The target, Chlamydomonas reinhardtii chloroplastic Rubisco small subunit 2: MMVWTPVNNKMFETFSYLPPLSDEQIAAQVDYIVANGWIPCLEFAESDKAYVSNESAIRFGSVSCLYYDNRYWTMWKLPMFGCRDPMQVLREIVACTKAFPDAYVRLVAFDNQKQVQIMGFLVQRPKSARDWQPANKRSV

The starting binder, a 115-residue nanobody: QLQLVESGGGLVQAGGSMRLSCAASRNLVFYEMGWHRQAPGKQRELVAKIFFDSTTYADSVKGRFTISRDNTKNTVYLQMNSLKVEDTAVYYCAAEYLRNGESYWGQGTQVTVSS

Modelled complex:
């Protein structure tokens, strides 16, 4: 019996469906996050660990409260609760990308009033990445 | 590639003021920008640098020089006040892309302070 699997699990975990953002676009998104009072958080995944496979999948004895979305990213420090200065976020992007130059790095934002992750996008792809493709070459 | 073009240099009397500009060919979001200078017969030295609102100055220019940036114009400024003859040098705009450490330099602009 064959079950459906993603065409390339690595690409799914890397936000491969999103176009690359310029530094200016990243700064604009950071301004938007801070202006809305959401909580920025950086997460990273090194290039050899930025995917889910049968060998690397986390197995839970109870999965009823967990959303299994193939996200195994490492948090950079802590969420930036109370951040009101977009420059602080940009400084953390610099610090994270310097510390992990061969990693995927993403910025996510939490709306703590609604208890949701409201947005997320990549701020770094490693040069070794092979996951991004233009829209006309993706399945779906 | 980032390209940097300095302007605003020239001749000025001691005690006078001058403003240098550095126009960049692209957005400077993740760049640390700076001014360096090289006097005749001396090594190039840092004058000032800026990353967002964080600034650093050489001791010899503190209180007299101010570095600033205008991100809408992709331009960095050096306001030089209370100029001294020893400030005479070629002033270079420099940029470092902080996410990978690549450095870029302008061609320089001459500042001459006469007594």
């Amino acid at each position: 019996m064959m079950v459906w699997t993603p065409v390339n699990n690595k690409m799914f975990e890397t936000f491969s469906y999103l176009p690359p953002l310029s530094d200016e676009q990243i700064a604009a998104q950071v301004d938007y996050i801070v202006a809305n009072g959401w909580i920025p958080c950086l997460e990273f995944a090194e290039s050899d660990k930025a995917y889910v496979s049968n060998e690397s999948a986390i197995r839970f004895g109870s999965v009823s409260c967990l959303y299994y979305d193939n996200r195994y990213w490492t948090m950079w420090k802590l969420p930036m609760f109370g951040c009101r200065d977009p420059m602080q976020v940009l400084r953390e992007i610099v610090a994270c990308t310097k510390a992990f130059p061969d990693a995927y790095v993403r910025l996510v934002a939490f709306d703590n009033q609604k208890q949701v992750q409201i947005m997320g996008f990549l701020v770094q792809r490693p040069k070794s990445a092979r996951d991004w493709q233009p829209a006309n070459k993706r399945s779906v | 590639q980032l390209q940097l073009v300095e302007s605003g240099g020239g001749l000025v009397q001691a005690g006078g003021s001058m403003r240098l500009s550095c126009a960049a060919s692209r957005n400077l979001v993740f760049y640390e920008m700076g001014w360096h200078r090289q006097a005749p017969g001396k090594q190039r030295e840092l004058v000032a640098k800026i990353f967002f609102d964080s600034t650093t100055y050489a001791d010899s220019v503190k209180g007299r020089f101010t570095i600033s940036r205008d991100n809408t114009k992709n331009t960095v400024y050096l306001q030089m006040n209370s100029l001294k003859v020893e400030d005479t040098a070629v002033y270079y705009c420099a940029a470092e892309y902080l996410r990978n450490g690549e450095s870029y330099w302008g061609q320089g602009t001459q500042v001459t302070v006469s007594s």

The site lay mainly on two target helices, one carrying acidic Asp23 and Glu24 beside Ile26 and Ala27, the other hydrophobic Met87, Leu90, Ile93 and Val94 beside basic Arg91. In the nanobody, numbered sequentially rather than by an antibody scheme, CDR1 spanned both helices, CDR2 sat near target Met87, and CDR3 reached strand residue Val123 of the target. All structures and effects on binding were computed, so they are plausible estimates rather than measurements.

In the first step, variant Y97N+L98Q behaved as a slightly improved binder in the prediction. In CDR3, Asn97 kept the tyrosine's hydrogen bond to target Asp23. Gln98 still lay against target Val94, as leucine had, and also touched and hydrogen-bonded to target Lys98. An amide plausibly suits this boundary between hydrophobic and charged surface, though neither swap was tested alone. This became the parent sequence, the best design so far and the base for further swaps.

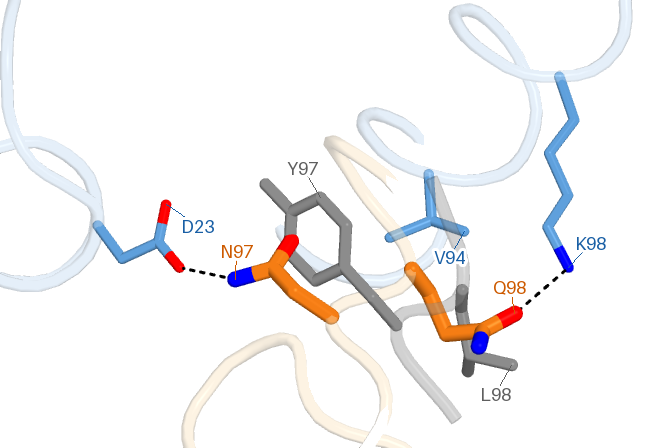
Y97N+L98Q beside target Asp23, Val94 and Lys98, with old side chains gray, new ones orange and target residues blue. Only one of the repeated predictions is pictured each time, with dashes for its possible hydrogen bonds; only those that persist from model to model count as bonds in the text.

With N27H+R99H, the binder likely ranked alongside the parent sequence, which was retained. His27 in CDR1 touched target Glu24 as asparagine had. In CDR3, His99 traded arginine's salt bridge to target Asp23 for a hydrogen bond, and its packing against target Ile26 for Thr97. The hydrogen bond to the target's Val123 backbone survived, so histidine apparently covered much of arginine's job.

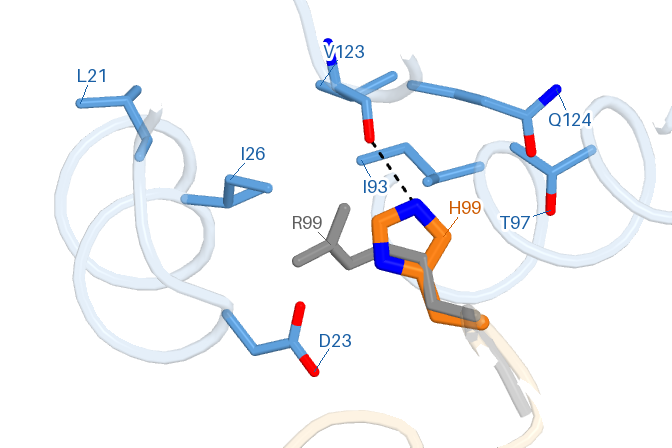
R99H amid target Asp23, Ile26, Thr97 and Val123.

Y31N+F52D was predicted to bind more weakly than the parent sequence and was dropped. Tyr31 in CDR1 had only grazed target Asp23, and Asn31 made no lasting contact. Phe52 in CDR2 had covered target Met87, Leu90 and Arg91. Asp52 kept only Arg91, forming a salt bridge while binder Asp53 lost its own. The binder had probably given up hydrophobic packing merely to move a charge pair, and a new bridge from its Arg26 to target Glu24 did not compensate.

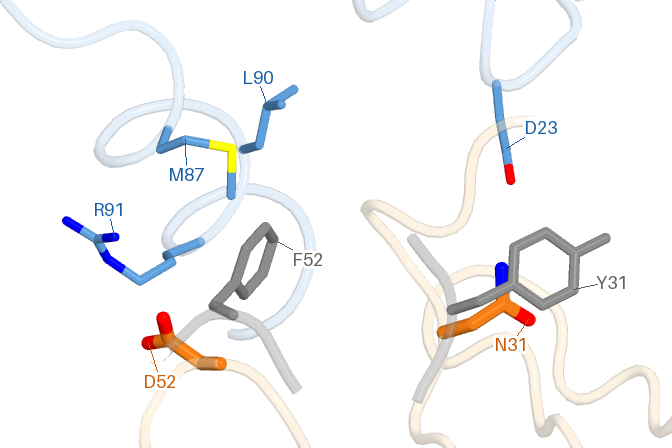
Y31N+F52D with target Asp23, Met87, Leu90 and Arg91.

With R26Y+F52M, the modelled binder gripped the target about the same, and neither swap was kept. Position 26 in CDR1 had no stable contact before or after. Met52 covered the same target residues as phenylalanine, Met87, Leu90 and Arg91, suggesting that this patch needed hydrophobic bulk more than an aromatic ring.

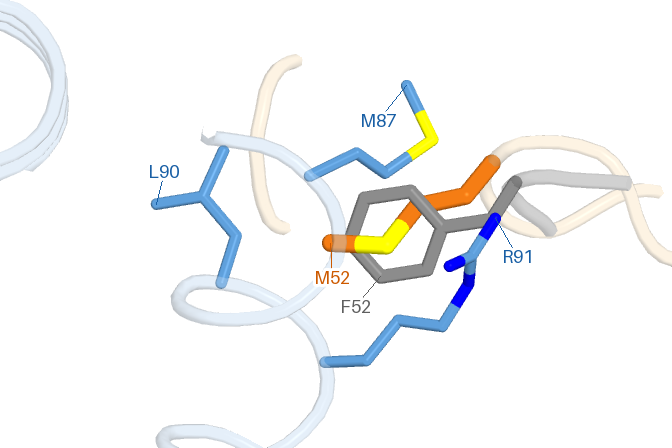
F52M against target Met87, Leu90 and Arg91.

Relative to the parent sequence, V29W weakened the predicted association and was discarded. Val29 in CDR1 had rested on target Asp23 and Ala27. Tryptophan kept Ala27 but left Asp23 for Met87 and Leu90 on the other helix, while binder Arg99 lost target Ile26. The large ring may have disturbed the surrounding fit despite its longer reach.

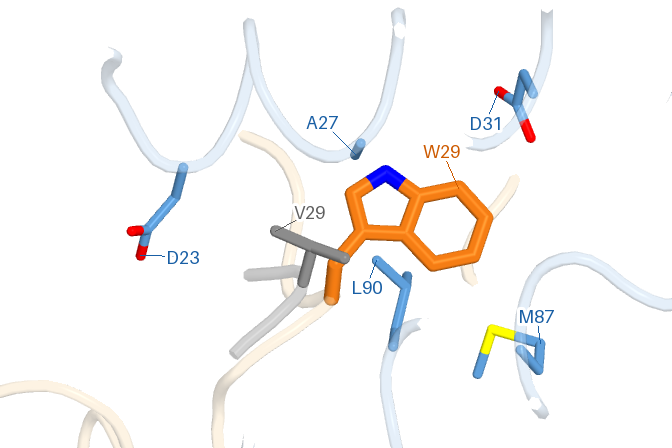
V29W among target Asp23, Ala27, Asp31, Met87 and Leu90.

Computed binding strength for F30K+F52I was far lower than for the parent sequence, which stayed in place. Phe30 in CDR1 had bridged the helices, touching target Asp23, Ile26, Leu90, Ile93 and Val94, with binder Phe52 covering the adjacent patch. The variant could not be placed reliably, so its contacts were unknown. Putting a charge into that largely hydrophobic seat was the likelier problem, although branched Ile52 may have contributed.

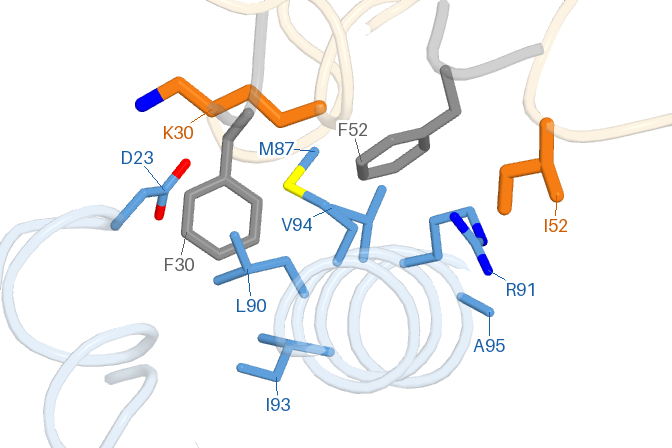
F30K+F52I with target Asp23, Met87, Leu90, Arg91, Ile93 and Val94.

Variant M33V behaved as a slightly improved binder in the calculation and became the parent sequence. Neither methionine nor valine at this CDR1 position made sustained contact with the target, so the contacts did not explain the gain.

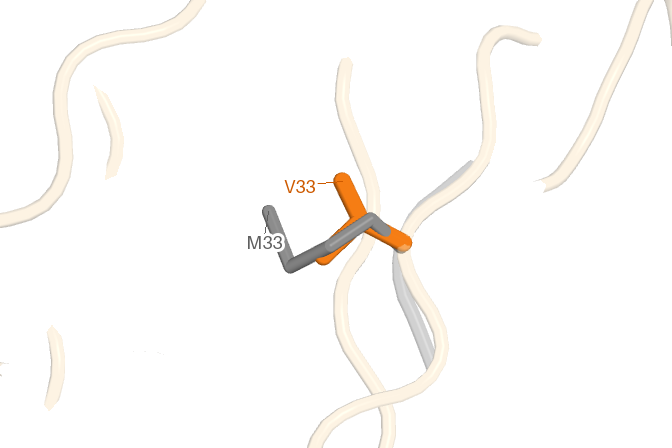
M33V, with no target residue near enough to draw.

With V29K+R99N, the binder likely ranked far below the parent sequence, and both swaps were dropped. Val29 had touched target Asp23 and Ala27, while Arg99 had engaged target Asp23, Ile26 and the Val123 backbone. No dependable binding mode emerged for the variant. Lysine may have fitted poorly in valine's small space, and asparagine may have lacked the reach of arginine or histidine, but their effects could not be separated.

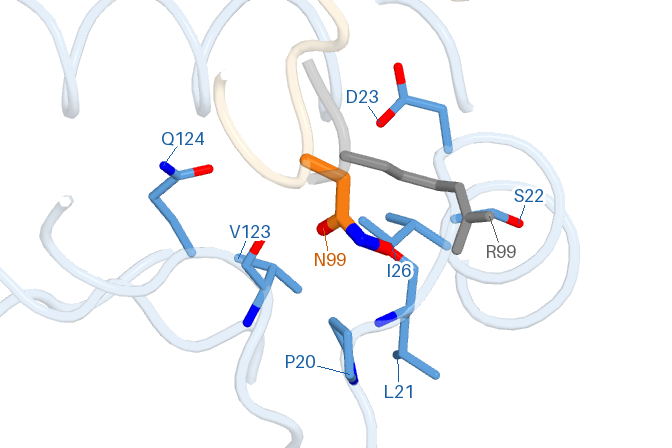
R99N, with the old binder laid onto the new pose, near target Asp23, Ile26 and Val123.

S54E versus the parent sequence came out equivalent in predicted binding and was not kept. Ser54 in CDR2 had no regular partner, whereas glutamate packed against target Arg91 and formed a salt bridge with it. Binder Gln98 meanwhile lost target Val94. Because binder Asp53 already paired with that arginine, a second acid perhaps had little to add.

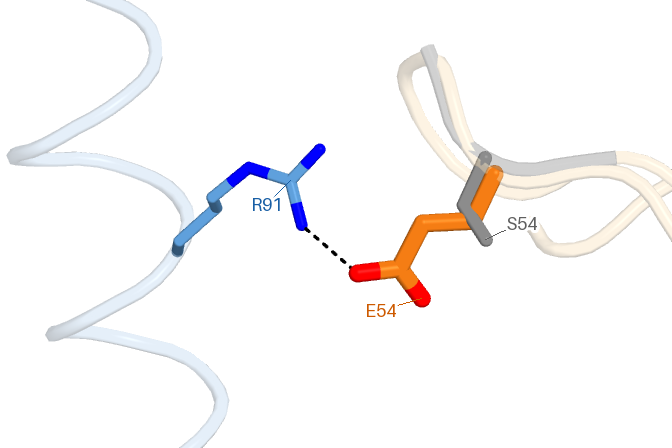
S54E beside target Arg91.

With Y31F+N100T, the binder was predicted to grip the target slightly better, and both swaps entered the parent sequence. Phe31, lacking tyrosine's hydroxyl, still only brushed target Asp23, and CDR3 position 100 held no steady contact as either residue. Binder Val29 lost its contact with Asp23. None of this accounted for the gain or singled out either swap.

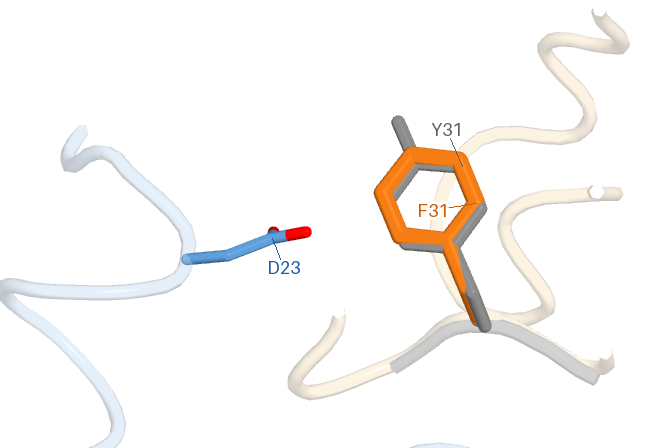
Y31F near target Asp23.

Relative to the parent sequence, N27H+D53Q did not appreciably alter the modelled association and was set aside. Asn27 had by now only skimmed target Asp23 and Glu24, while histidine settled against Glu24. Gln53 in CDR2 gave up aspartate's salt bridge to target Arg91. That bridge was probably worth little, as is common where water competes for charges, unless His27 offset its loss.

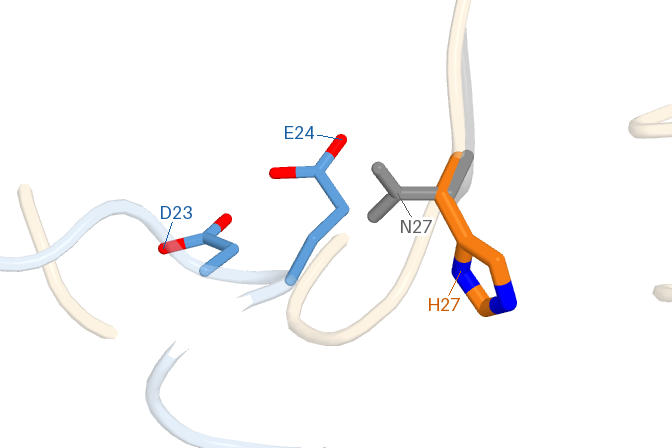
N27H beside target Asp23 and Glu24.

Predicted binding for N97E+T100N seemed weaker than for the parent sequence, so neither swap stayed. Asn97 had hydrogen-bonded to target Asp23, whereas glutamate put a negative charge beside it. Binder Gln98 also lost its packing on target Val94 and its hydrogen bond to Lys98, and binder Phe30 lost target Ile26. Repulsion was the plausible cause, though restoring Asn100, still without a stable contact, may have cost something too.

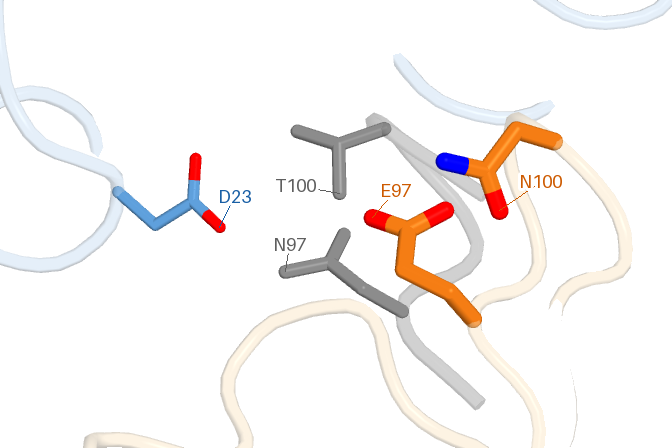
N97E+T100N with target Asp23.

Variant V29Y+F30H behaved as a severely compromised binder in the prediction and was rejected. Position 29 moved from target Ala27 to Arg91. His30 hydrogen-bonded to target Asp23 and kept Leu90 and Val94, but lost Ile26 and Ile93. The binder shifted, pulling its Phe52 off target Met87, Leu90 and Arg91. Extra bulk at 29 and polarity at 30 could each have unseated it.

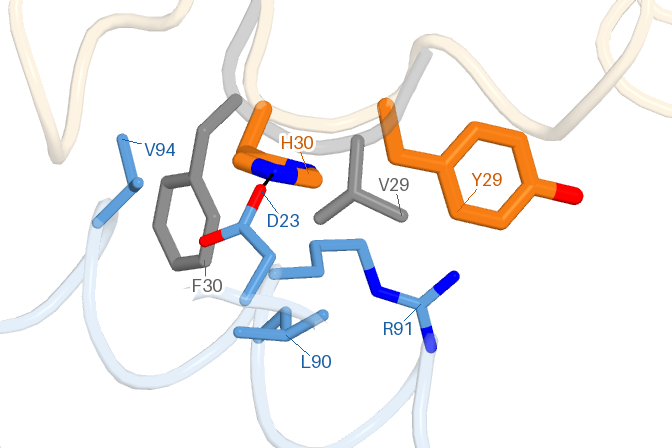
V29Y+F30H, with the old binder laid onto the new pose, near target Asp23, Leu90, Arg91 and Val94.

With T55P, the binder likely ranked level with the parent sequence, which was left unchanged. Neither threonine nor proline at this CDR2 position engaged the target consistently. Elsewhere, binder Arg26 gained a salt bridge to target Asp23 and binder Asn27 a hydrogen bond to target Glu24, without evident benefit.

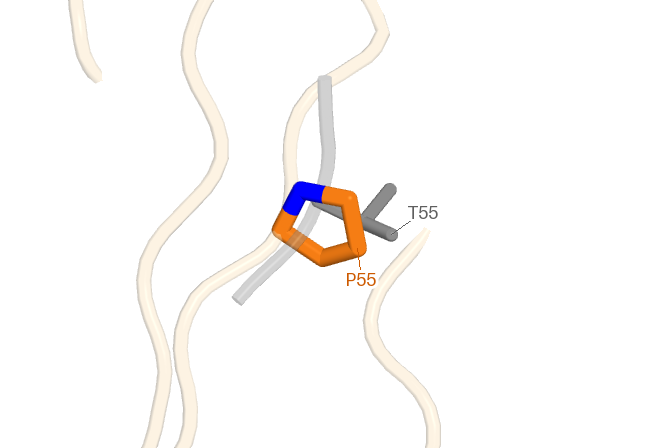
T55P, with no target residue within drawing distance.

The best design overall carried Y31F+M33V+Y97N+L98Q+N100T: QLQLVESGGGLVQAGGSMRLSCAASRNLVFFEVGWHRQAPGKQRELVAKIFFDSTTYADSVKGRFTISRDNTKNTVYLQMNSLKVEDTAVYYCAAENQRTGESYWGQGTQVTVSS

Three slight gains added up to a design predicted to be far better than the start, with moderate confidence in its interface.

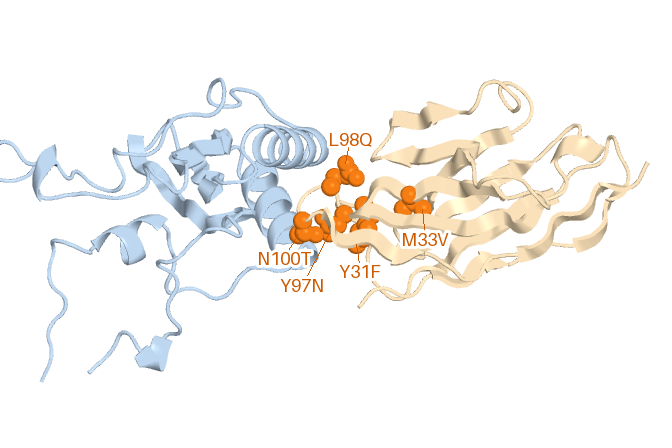
The final complex, with the target pale blue, the binder pale orange and side chains that differ from the start as orange spheres.

For this target, the predictions favored a hydrophobic center with polar edges. Binder Phe30 bridged the helices, small Val29 fitted against target Ala27, Phe51 touched target Val94, and phenylalanine or methionine at 52 covered target Met87 and Leu90. In CDR3, they favored a neutral hydrogen-bonding residue at 97 facing target Asp23, glutamine at 98 reaching target Lys98, and arginine or histidine at 99 linking target Asp23 to the Val123 backbone. Extra salt bridges around target Arg91 offered little. The changes to avoid, mostly judged from paired swaps, were bulk or charge at binder position 29, polar residues at 30, acids at 52 or 97, and a short side chain at 99.